Side-chain swaps in a minibinder against VacJ

The starting design is an 86-residue minibinder that rests its second and fourth helices against the bacterial protein VacJ. Every structure and every judgement of binding here is computed, not measured.

Target sequence: MHEFEKFGFVNRTALAIKPKKPFHDWLQSIEADDYGDYLKDSDVYLLPDYDDIKQMEAWLKKNFDLIFSEQLNQWYVDDSLWPQKRTFKMFNEWFDYWLCTMVSDTQQSQLSK

Starting binder sequence: QLQPSNVTEEEAQELYEAFKAAFGASAKTISLVSILRFLKESPEGQEYVEAAEEEAGGDPEEAAFILLRLLKRLRRLFLRFFEAEQ

A model of the two together, with the target as the first chain:
Amino acid sequence: MHEFEKFGFVNRTALAIKPKKPFHDWLQSIEADDYGDYLKDSDVYLLPDYDDIKQMEAWLKKNFDLIFSEQLNQWYVDDSLWPQKRTFKMFNEWFDYWLCTMVSDTQQSQLSK
Amino acid sequence: QLQPSNVTEEEAQELYEAFKAAFGASAKTISLVSILRFLKESPEGQEYVEAAEEEAGGDPEEAAFILLRLLKRLRRLFLRFFEAEQ
């Protein structure tokens, strides 16, 4: 029996996301400091358990600003200094992201919030 | 021996009190930018910056990763501590 046969299924899809240079430039413009090395990490958001990538793309196109604003809020909470007219085009310029249709859990303990 | 990659809740509580004294505690102060500034500018926080550099073995990219993980954990814990005080 292989250890991977114990992996669990998570009834979600996922979005992995990483800020790009425009995000770094914005953050640097409001907090004059070098944040480059700190912006090399990625976040994962669990999305609804969609059947295919086209449903995930539609969700993101409709809901991208939830993700965009949550990313901004982690770093700087004063929303008066955020980019104000946030479009999906801007989201694609400010982030690299990957839509993942399958989430597997390598652990046996239950996920918690 | 401080381990920034594995900060305990007790250590985070101590940092929270120092952060609160220096920056105040509110929804508007508990952010990654403010916590990073606190770690770099306070005596209490500087110990963790130095420990992260030591844990990284002098590799600045690894030190930044350790610090980023610490910042995210501290933000989560500080927000929880703040809410508990309300």

On binder helix 2, Leu32 and Val33 form backbone hydrogen bonds with target Gln74 and Trp75, and Leu36 lies against target Tyr35 and Tyr38. Binder Arg37 and Lys40 make salt bridges to target Glu31 and Asp33.

On binder helix 4, Glu61 pairs with target Lys40, and Lys72 with target Asp41 and Asp43. Binder Ala64 meets target Asp37, Leu68 sits among target Tyr38, Asp41 and Trp75, and Arg75 leans on target Gln74. Each variant is built on the running best and compared with it; all swaps are in the binder.

Does predicted binding rise after L32S and R37K? Result: No, it falls. Binder Ser32 keeps the backbone bond to target Gln74 and adds another hydrogen bond, but gives up leucine's packing there. Binder Lys37 still pairs with target Glu31, so lost nonpolar surface may be the cost.

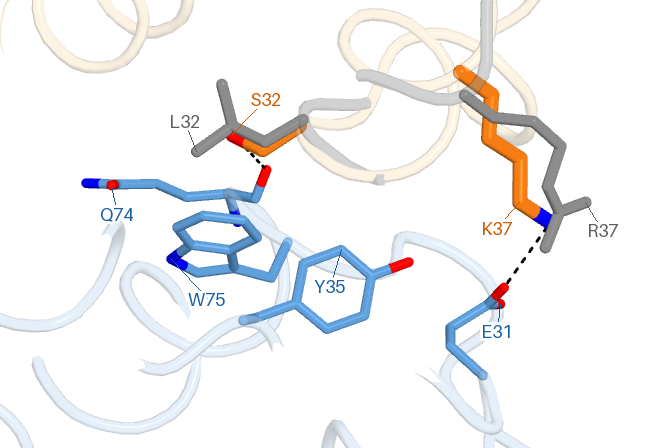
L32S and R37K near target Glu31, Tyr35, Gln74 and Trp75, with old side chains gray, new ones orange and target residues blue. Here and below, any dashes link polar atoms that lie close in one sampled model; the text counts only contacts that most of the models share.

What is the verdict on L67N with R75Q? Result: Detrimental, by prediction. Binder position 67 only grazes target Tyr38 either way. Binder Gln75 trades arginine's packing on target Gln74 for a hydrogen bond to its backbone, and losing a positive charge may matter on this acidic surface.

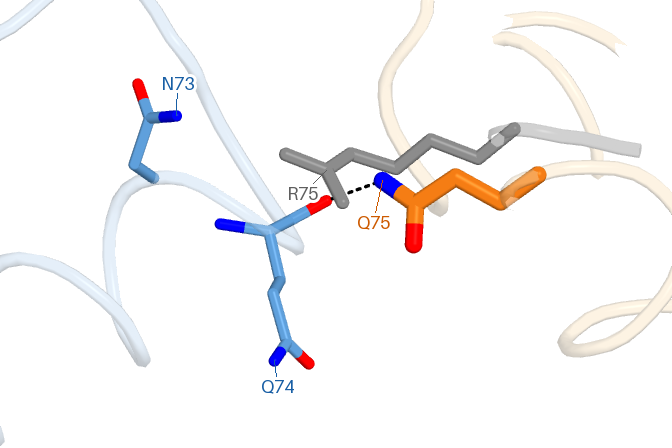
R75Q beside target Asn73 and Gln74.

Should A64F and R75K go forward? Result: No; they are predicted to undermine binding severely. Binder Phe64 reaches target Tyr38 as well as Asp37, and Lys75 still meets target Gln74. However, binder Leu68 loses target Trp75, suggesting that the bulky ring disturbs how helix 4 sits.

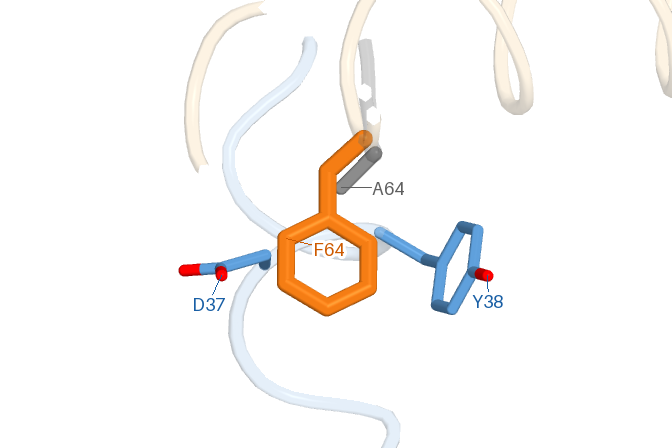
A64F beside target Asp37 and Tyr38.

Consider S31A with R75T. Does the pair raise, lower or preserve predicted binding? Result: Lowers it sharply. Binder loop position 31 only skims the target before and after. Binder Thr75, much shorter than arginine, no longer holds target Gln74, and Leu68 parts from target Trp75.

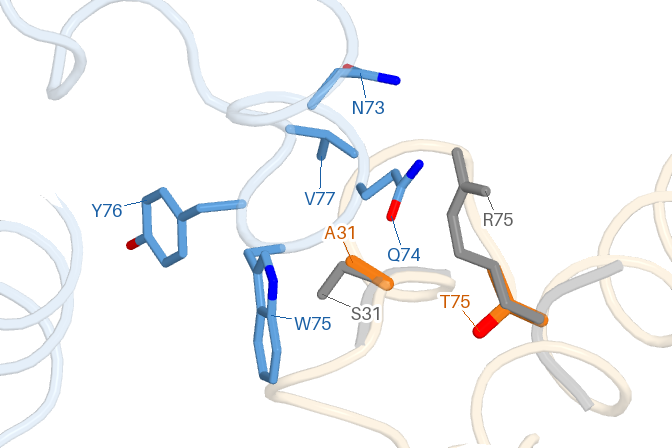
S31A and R75T along target Asn73 through Val77.

Does computed binding rise after R37Y and A64H? Result: No, it falls. Uncharged binder Tyr37 forfeits the salt bridge to target Glu31, and Leu68 loses target Trp75. Binder His64 gains a hydrogen bond to target Asp37 and packing against target Tyr38, apparently too little to compensate.

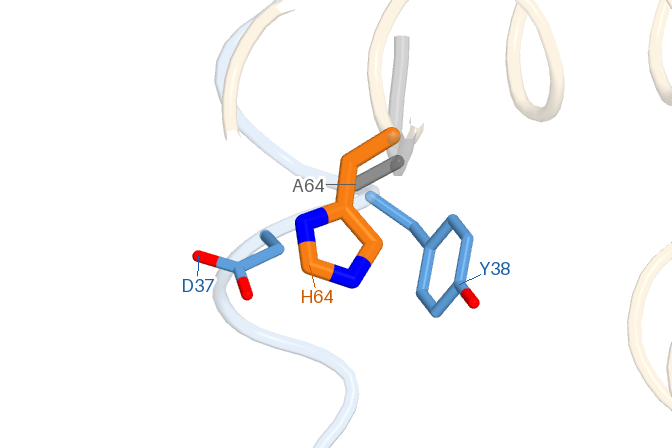
A64H with target Asp37 and Tyr38.

What is the verdict on F65Y with K72Q? Result: Detrimental in the model. Binder position 65 loses its faint contact with target Asp41. The likelier cause is binder Gln72, whose neutral amide cannot replace lysine's salt bridges to target Asp41 and Asp43.

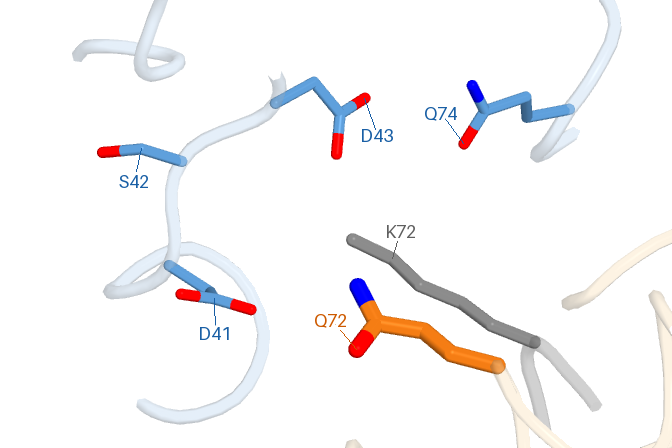
K72Q near target Asp41, Ser42, Asp43 and Gln74.

Should L32P and A64S be kept? Result: No; predicted binding is far worse. The binder cannot be placed reliably, so there are no new contacts to read. Proline lacks an amide hydrogen and restricts the backbone, which could disrupt the pairing of binder position 32 with target Gln74.

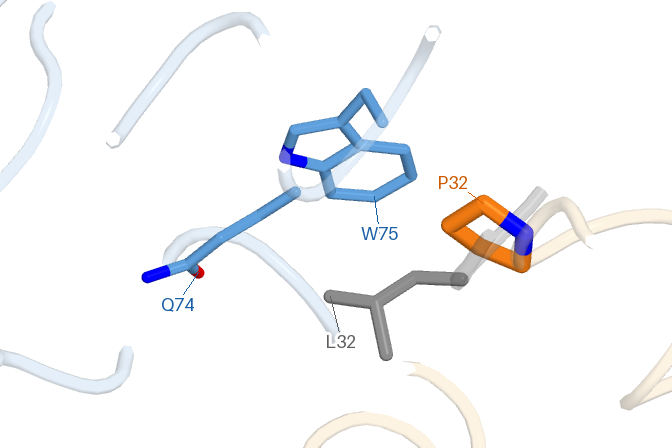
L32P with target Gln74 and Trp75.

Consider F65L with R75I. What happens to expected binding? Result: It drops. Binder Leu65 settles against target Lys40 and Asp41, where phenylalanine made little contact. Binder Ile75, though, scarcely reaches target Gln74, and losing arginine may outweigh the new packing.

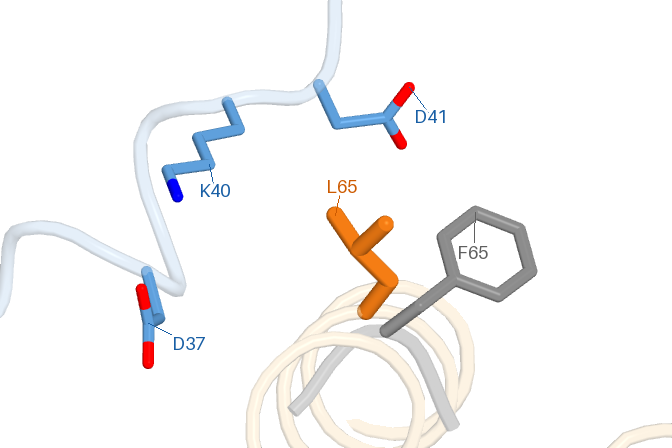
F65L near target Asp37, Lys40 and Asp41.

Does predicted binding rise after F65L and L71M? Result: Yes, it rises. Binder Leu65 rests on target Asp41, and flexible Met71 reaches target Trp75, where leucine had no lasting contact. Binder Arg69 also gains a salt bridge to target Asp41, and Val33 meets target Tyr76. Neither swap can take sole credit, and both enter the running best.

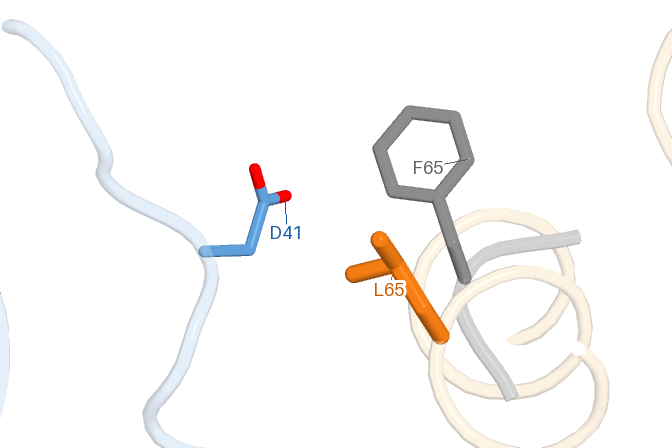
F65L beside target Asp41.

What is the verdict on L67I with L68A? Result: Strongly beneficial, by prediction. Binder Ile67 now engages target Tyr38, while Ala68 keeps that ring but gives up target Asp41 and Trp75. Binder Met71 adds target Tyr38, Leu65 adds target Lys40, and Lys72 bonds to the backbone of target Asp41. Trimming position 68 may let the helix sit closer. Both swaps join F65L and L71M in the running best.

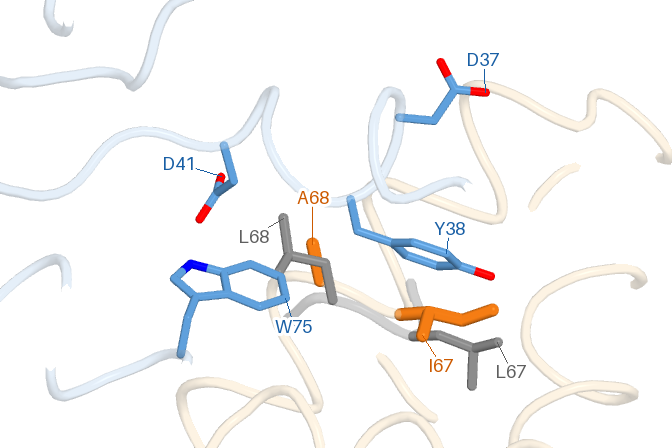
L67I and L68A among target Asp37, Tyr38, Asp41 and Trp75.

Should R37K and R75P go into the next round? Result: No; modelled binding suffers badly. Binder Lys37 retains target Glu31, but Pro75 loses both the packing on target Gln74 and the salt bridge that arginine makes to target Glu70 in the running best. Binder Val33 also loses its backbone bond to target Trp75. Proline may distort helix 4 as well.

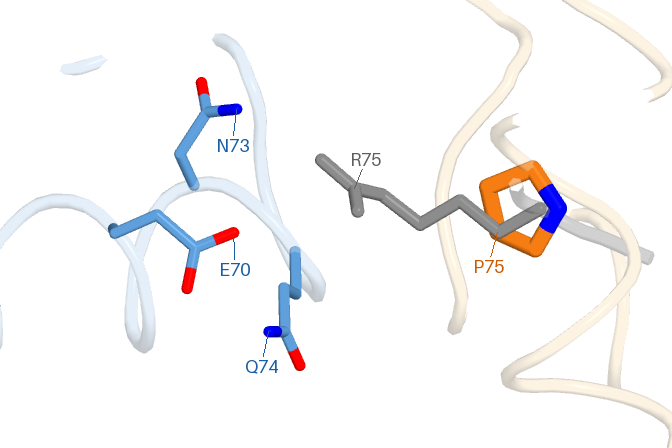
R75P near target Glu70, Asn73 and Gln74.

Consider L32D with L36F. Is predicted binding raised, lowered or preserved? Result: Greatly lowered. Both binder positions keep their partners, and Phe36 adds target Asp33, but Glu61 loses its salt bridge to target Lys40. A carboxylate against target Trp75 is probably costly, and the larger ring may crowd the target tyrosines.

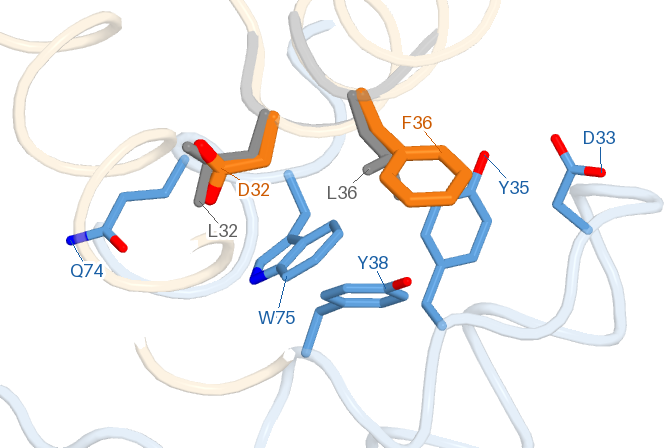
L32D and L36F with target Asp33, Tyr35, Tyr38, Gln74 and Trp75.

Does computed binding rise after L36M and L65D? Result: No, it falls steeply. Binder Met36 keeps target Tyr35 and Tyr38, whereas Asp65 loses leucine's packing on target Lys40 and Asp41. Placing an acid near target Asp41 plausibly adds repulsion.

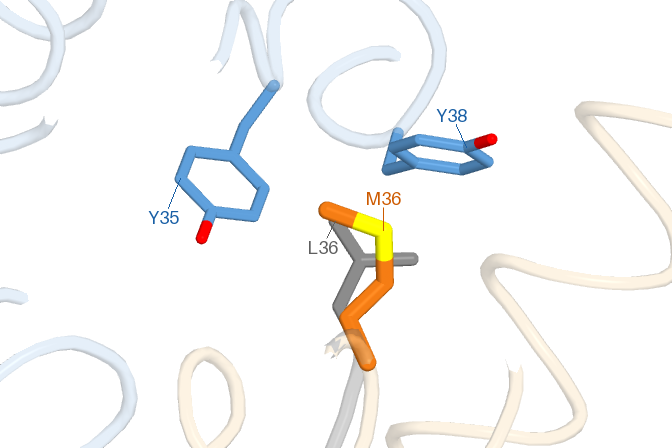
L36M beside target Tyr35 and Tyr38.

What is the verdict on L65S with R75L? Result: Highly detrimental in the model. Small, polar binder Ser65 lets go of target Lys40 and Asp41. Binder Leu75 still lies on target Gln74 but cannot form the salt bridge to target Glu70, so both swaps may contribute.

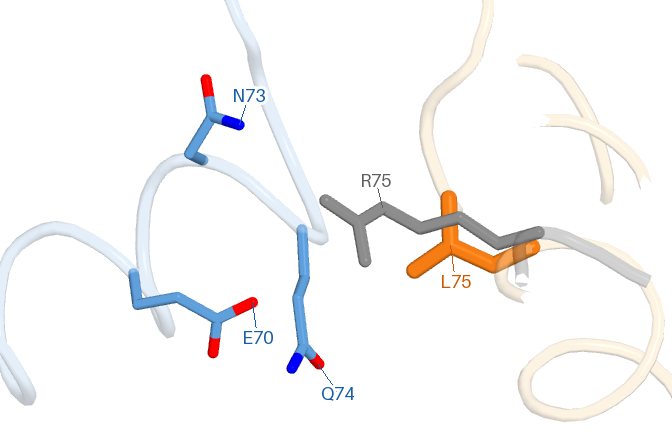
R75L near target Glu70, Asn73 and Gln74.

Should L32E and R69Y be carried forward? Result: No; they are expected to weaken binding greatly. Binder Glu32 keeps leucine's contacts but puts charge against target Trp75. Binder Tyr69 touches target Asp41 without arginine's salt bridge, and binder Lys40 loses its bridge to target Asp33.

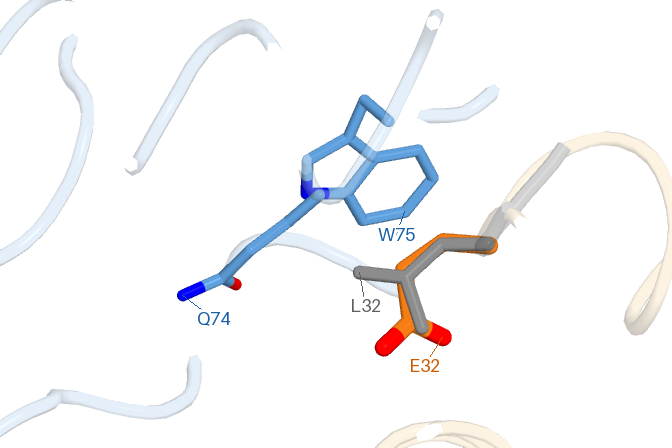
L32E beside target Gln74 and Trp75.

Consider E61M with R69E. Which way does predicted binding move? Result: Down. Binder Met61 removes a like-charge encounter with target Asp37 but sacrifices the salt bridge to target Lys40. Binder Glu69 turns attraction to target Asp41 into likely repulsion.

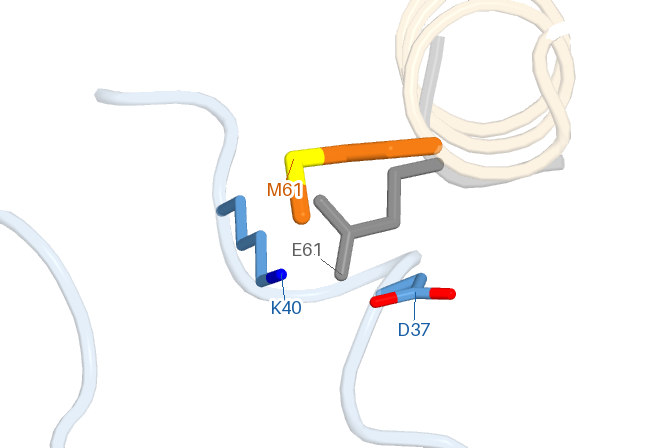
E61M near target Asp37 and Lys40.

Does modelled binding rise after R69E and K72V? Result: No, it falls a long way. The salt bridges from both positions to target Asp41 vanish, as does the one from binder position 72 to target Asp43. The binder shifts, leaving its Val72 against target Leu39, which suggests that the two positive charges help fix its position.

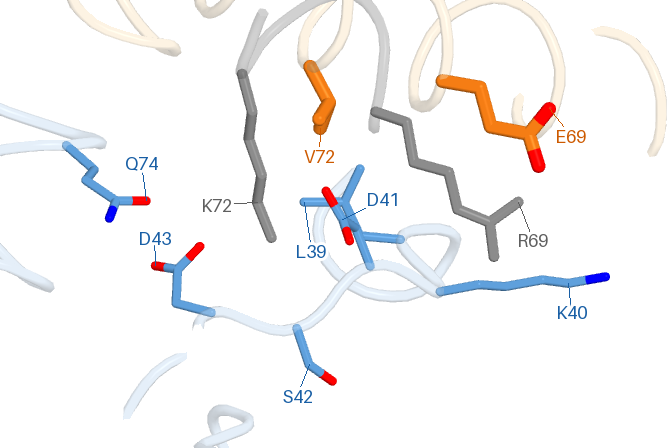
R69E and K72V with target Leu39 through Asp43 and Gln74.

What is the verdict on A27V with R37K? Result: About neutral, by prediction, so the running best stands. Binder loop position 27 merely brushes target Val77 with either side chain, and Lys37 preserves the salt bridge to target Glu31. Binder Lys40 gains target Tyr38, while Met71 loses target Trp75.

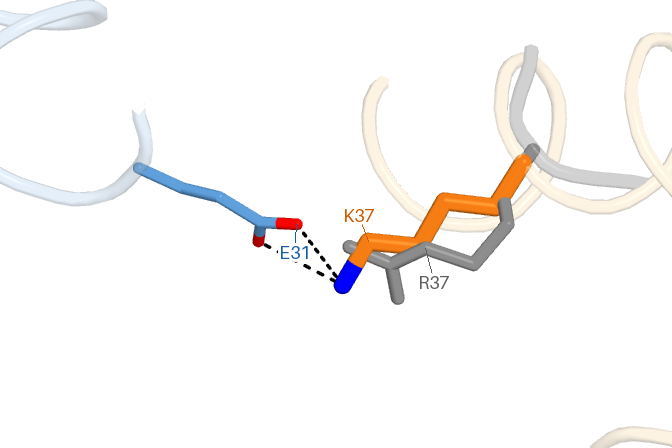
R37K beside target Glu31.

Should L32Q and L36F be adopted? Result: No; they are predicted to reduce binding. Binder Gln32 retains target Gln74 and Trp75, Phe36 adds target Asp33, and Glu61 again loses target Lys40. The fall is smaller than with L32D and L36F, suggesting that position 32 tolerates a neutral amide better than an acid.

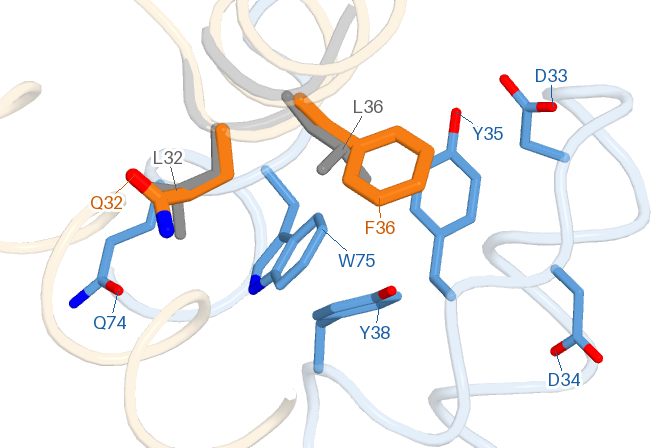
L32Q and L36F with target Asp33, Tyr35, Tyr38, Gln74 and Trp75.

The best design overall carries F65L, L67I, L68A and L71M. It is predicted to bind far better than the starting design, and its interface is modelled with confidence.

Final binder sequence: QLQPSNVTEEEAQELYEAFKAAFGASAKTISLVSILRFLKESPEGQEYVEAAEEEAGGDPEEAALIIARLMKRLRRLFLRFFEAEQ

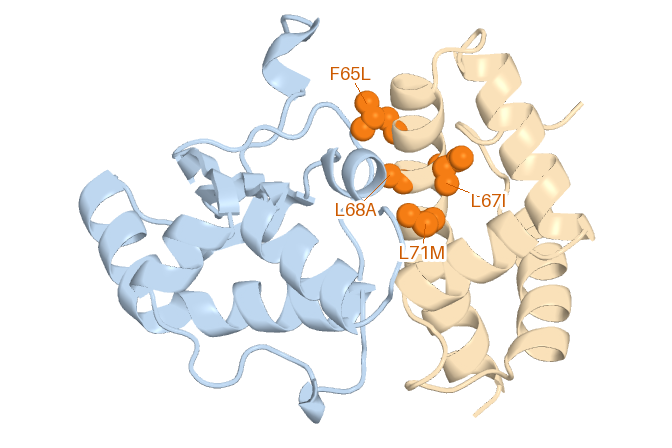
The whole final complex, with the target pale blue, the binder pale orange and side chains that differ from the start as orange spheres.

The predictions favor a binder that covers VacJ's Tyr35, Tyr38 and Trp75 with well-fitted nonpolar side chains. On binder helix 2, that means Leu32, Val33 and Leu36, with backbone bonds to target Gln74 and Trp75. On binder helix 4, it means small Ala64 and Ala68 beside Ile67 and Met71, with Leu65 against target Lys40 and Asp41.

Around that core, they favor positive charges facing the target's acids. Binder Arg37 pairs with target Glu31, where lysine also seems acceptable, and binder Lys40 with target Asp33. Binder Arg69 and Lys72 cover target Asp41 and Asp43, and binder Arg75 reaches target Glu70. Binder Glu61 supplies the opposite charge for target Lys40.

Because the swaps come in pairs, blame for any single one is an inference. Still, the predictions argue against polar residues or proline at binder position 32, phenylalanine or methionine at 36, bulky rings at 64, small polar residues at 65, and replacing Arg69, Lys72 or Arg75.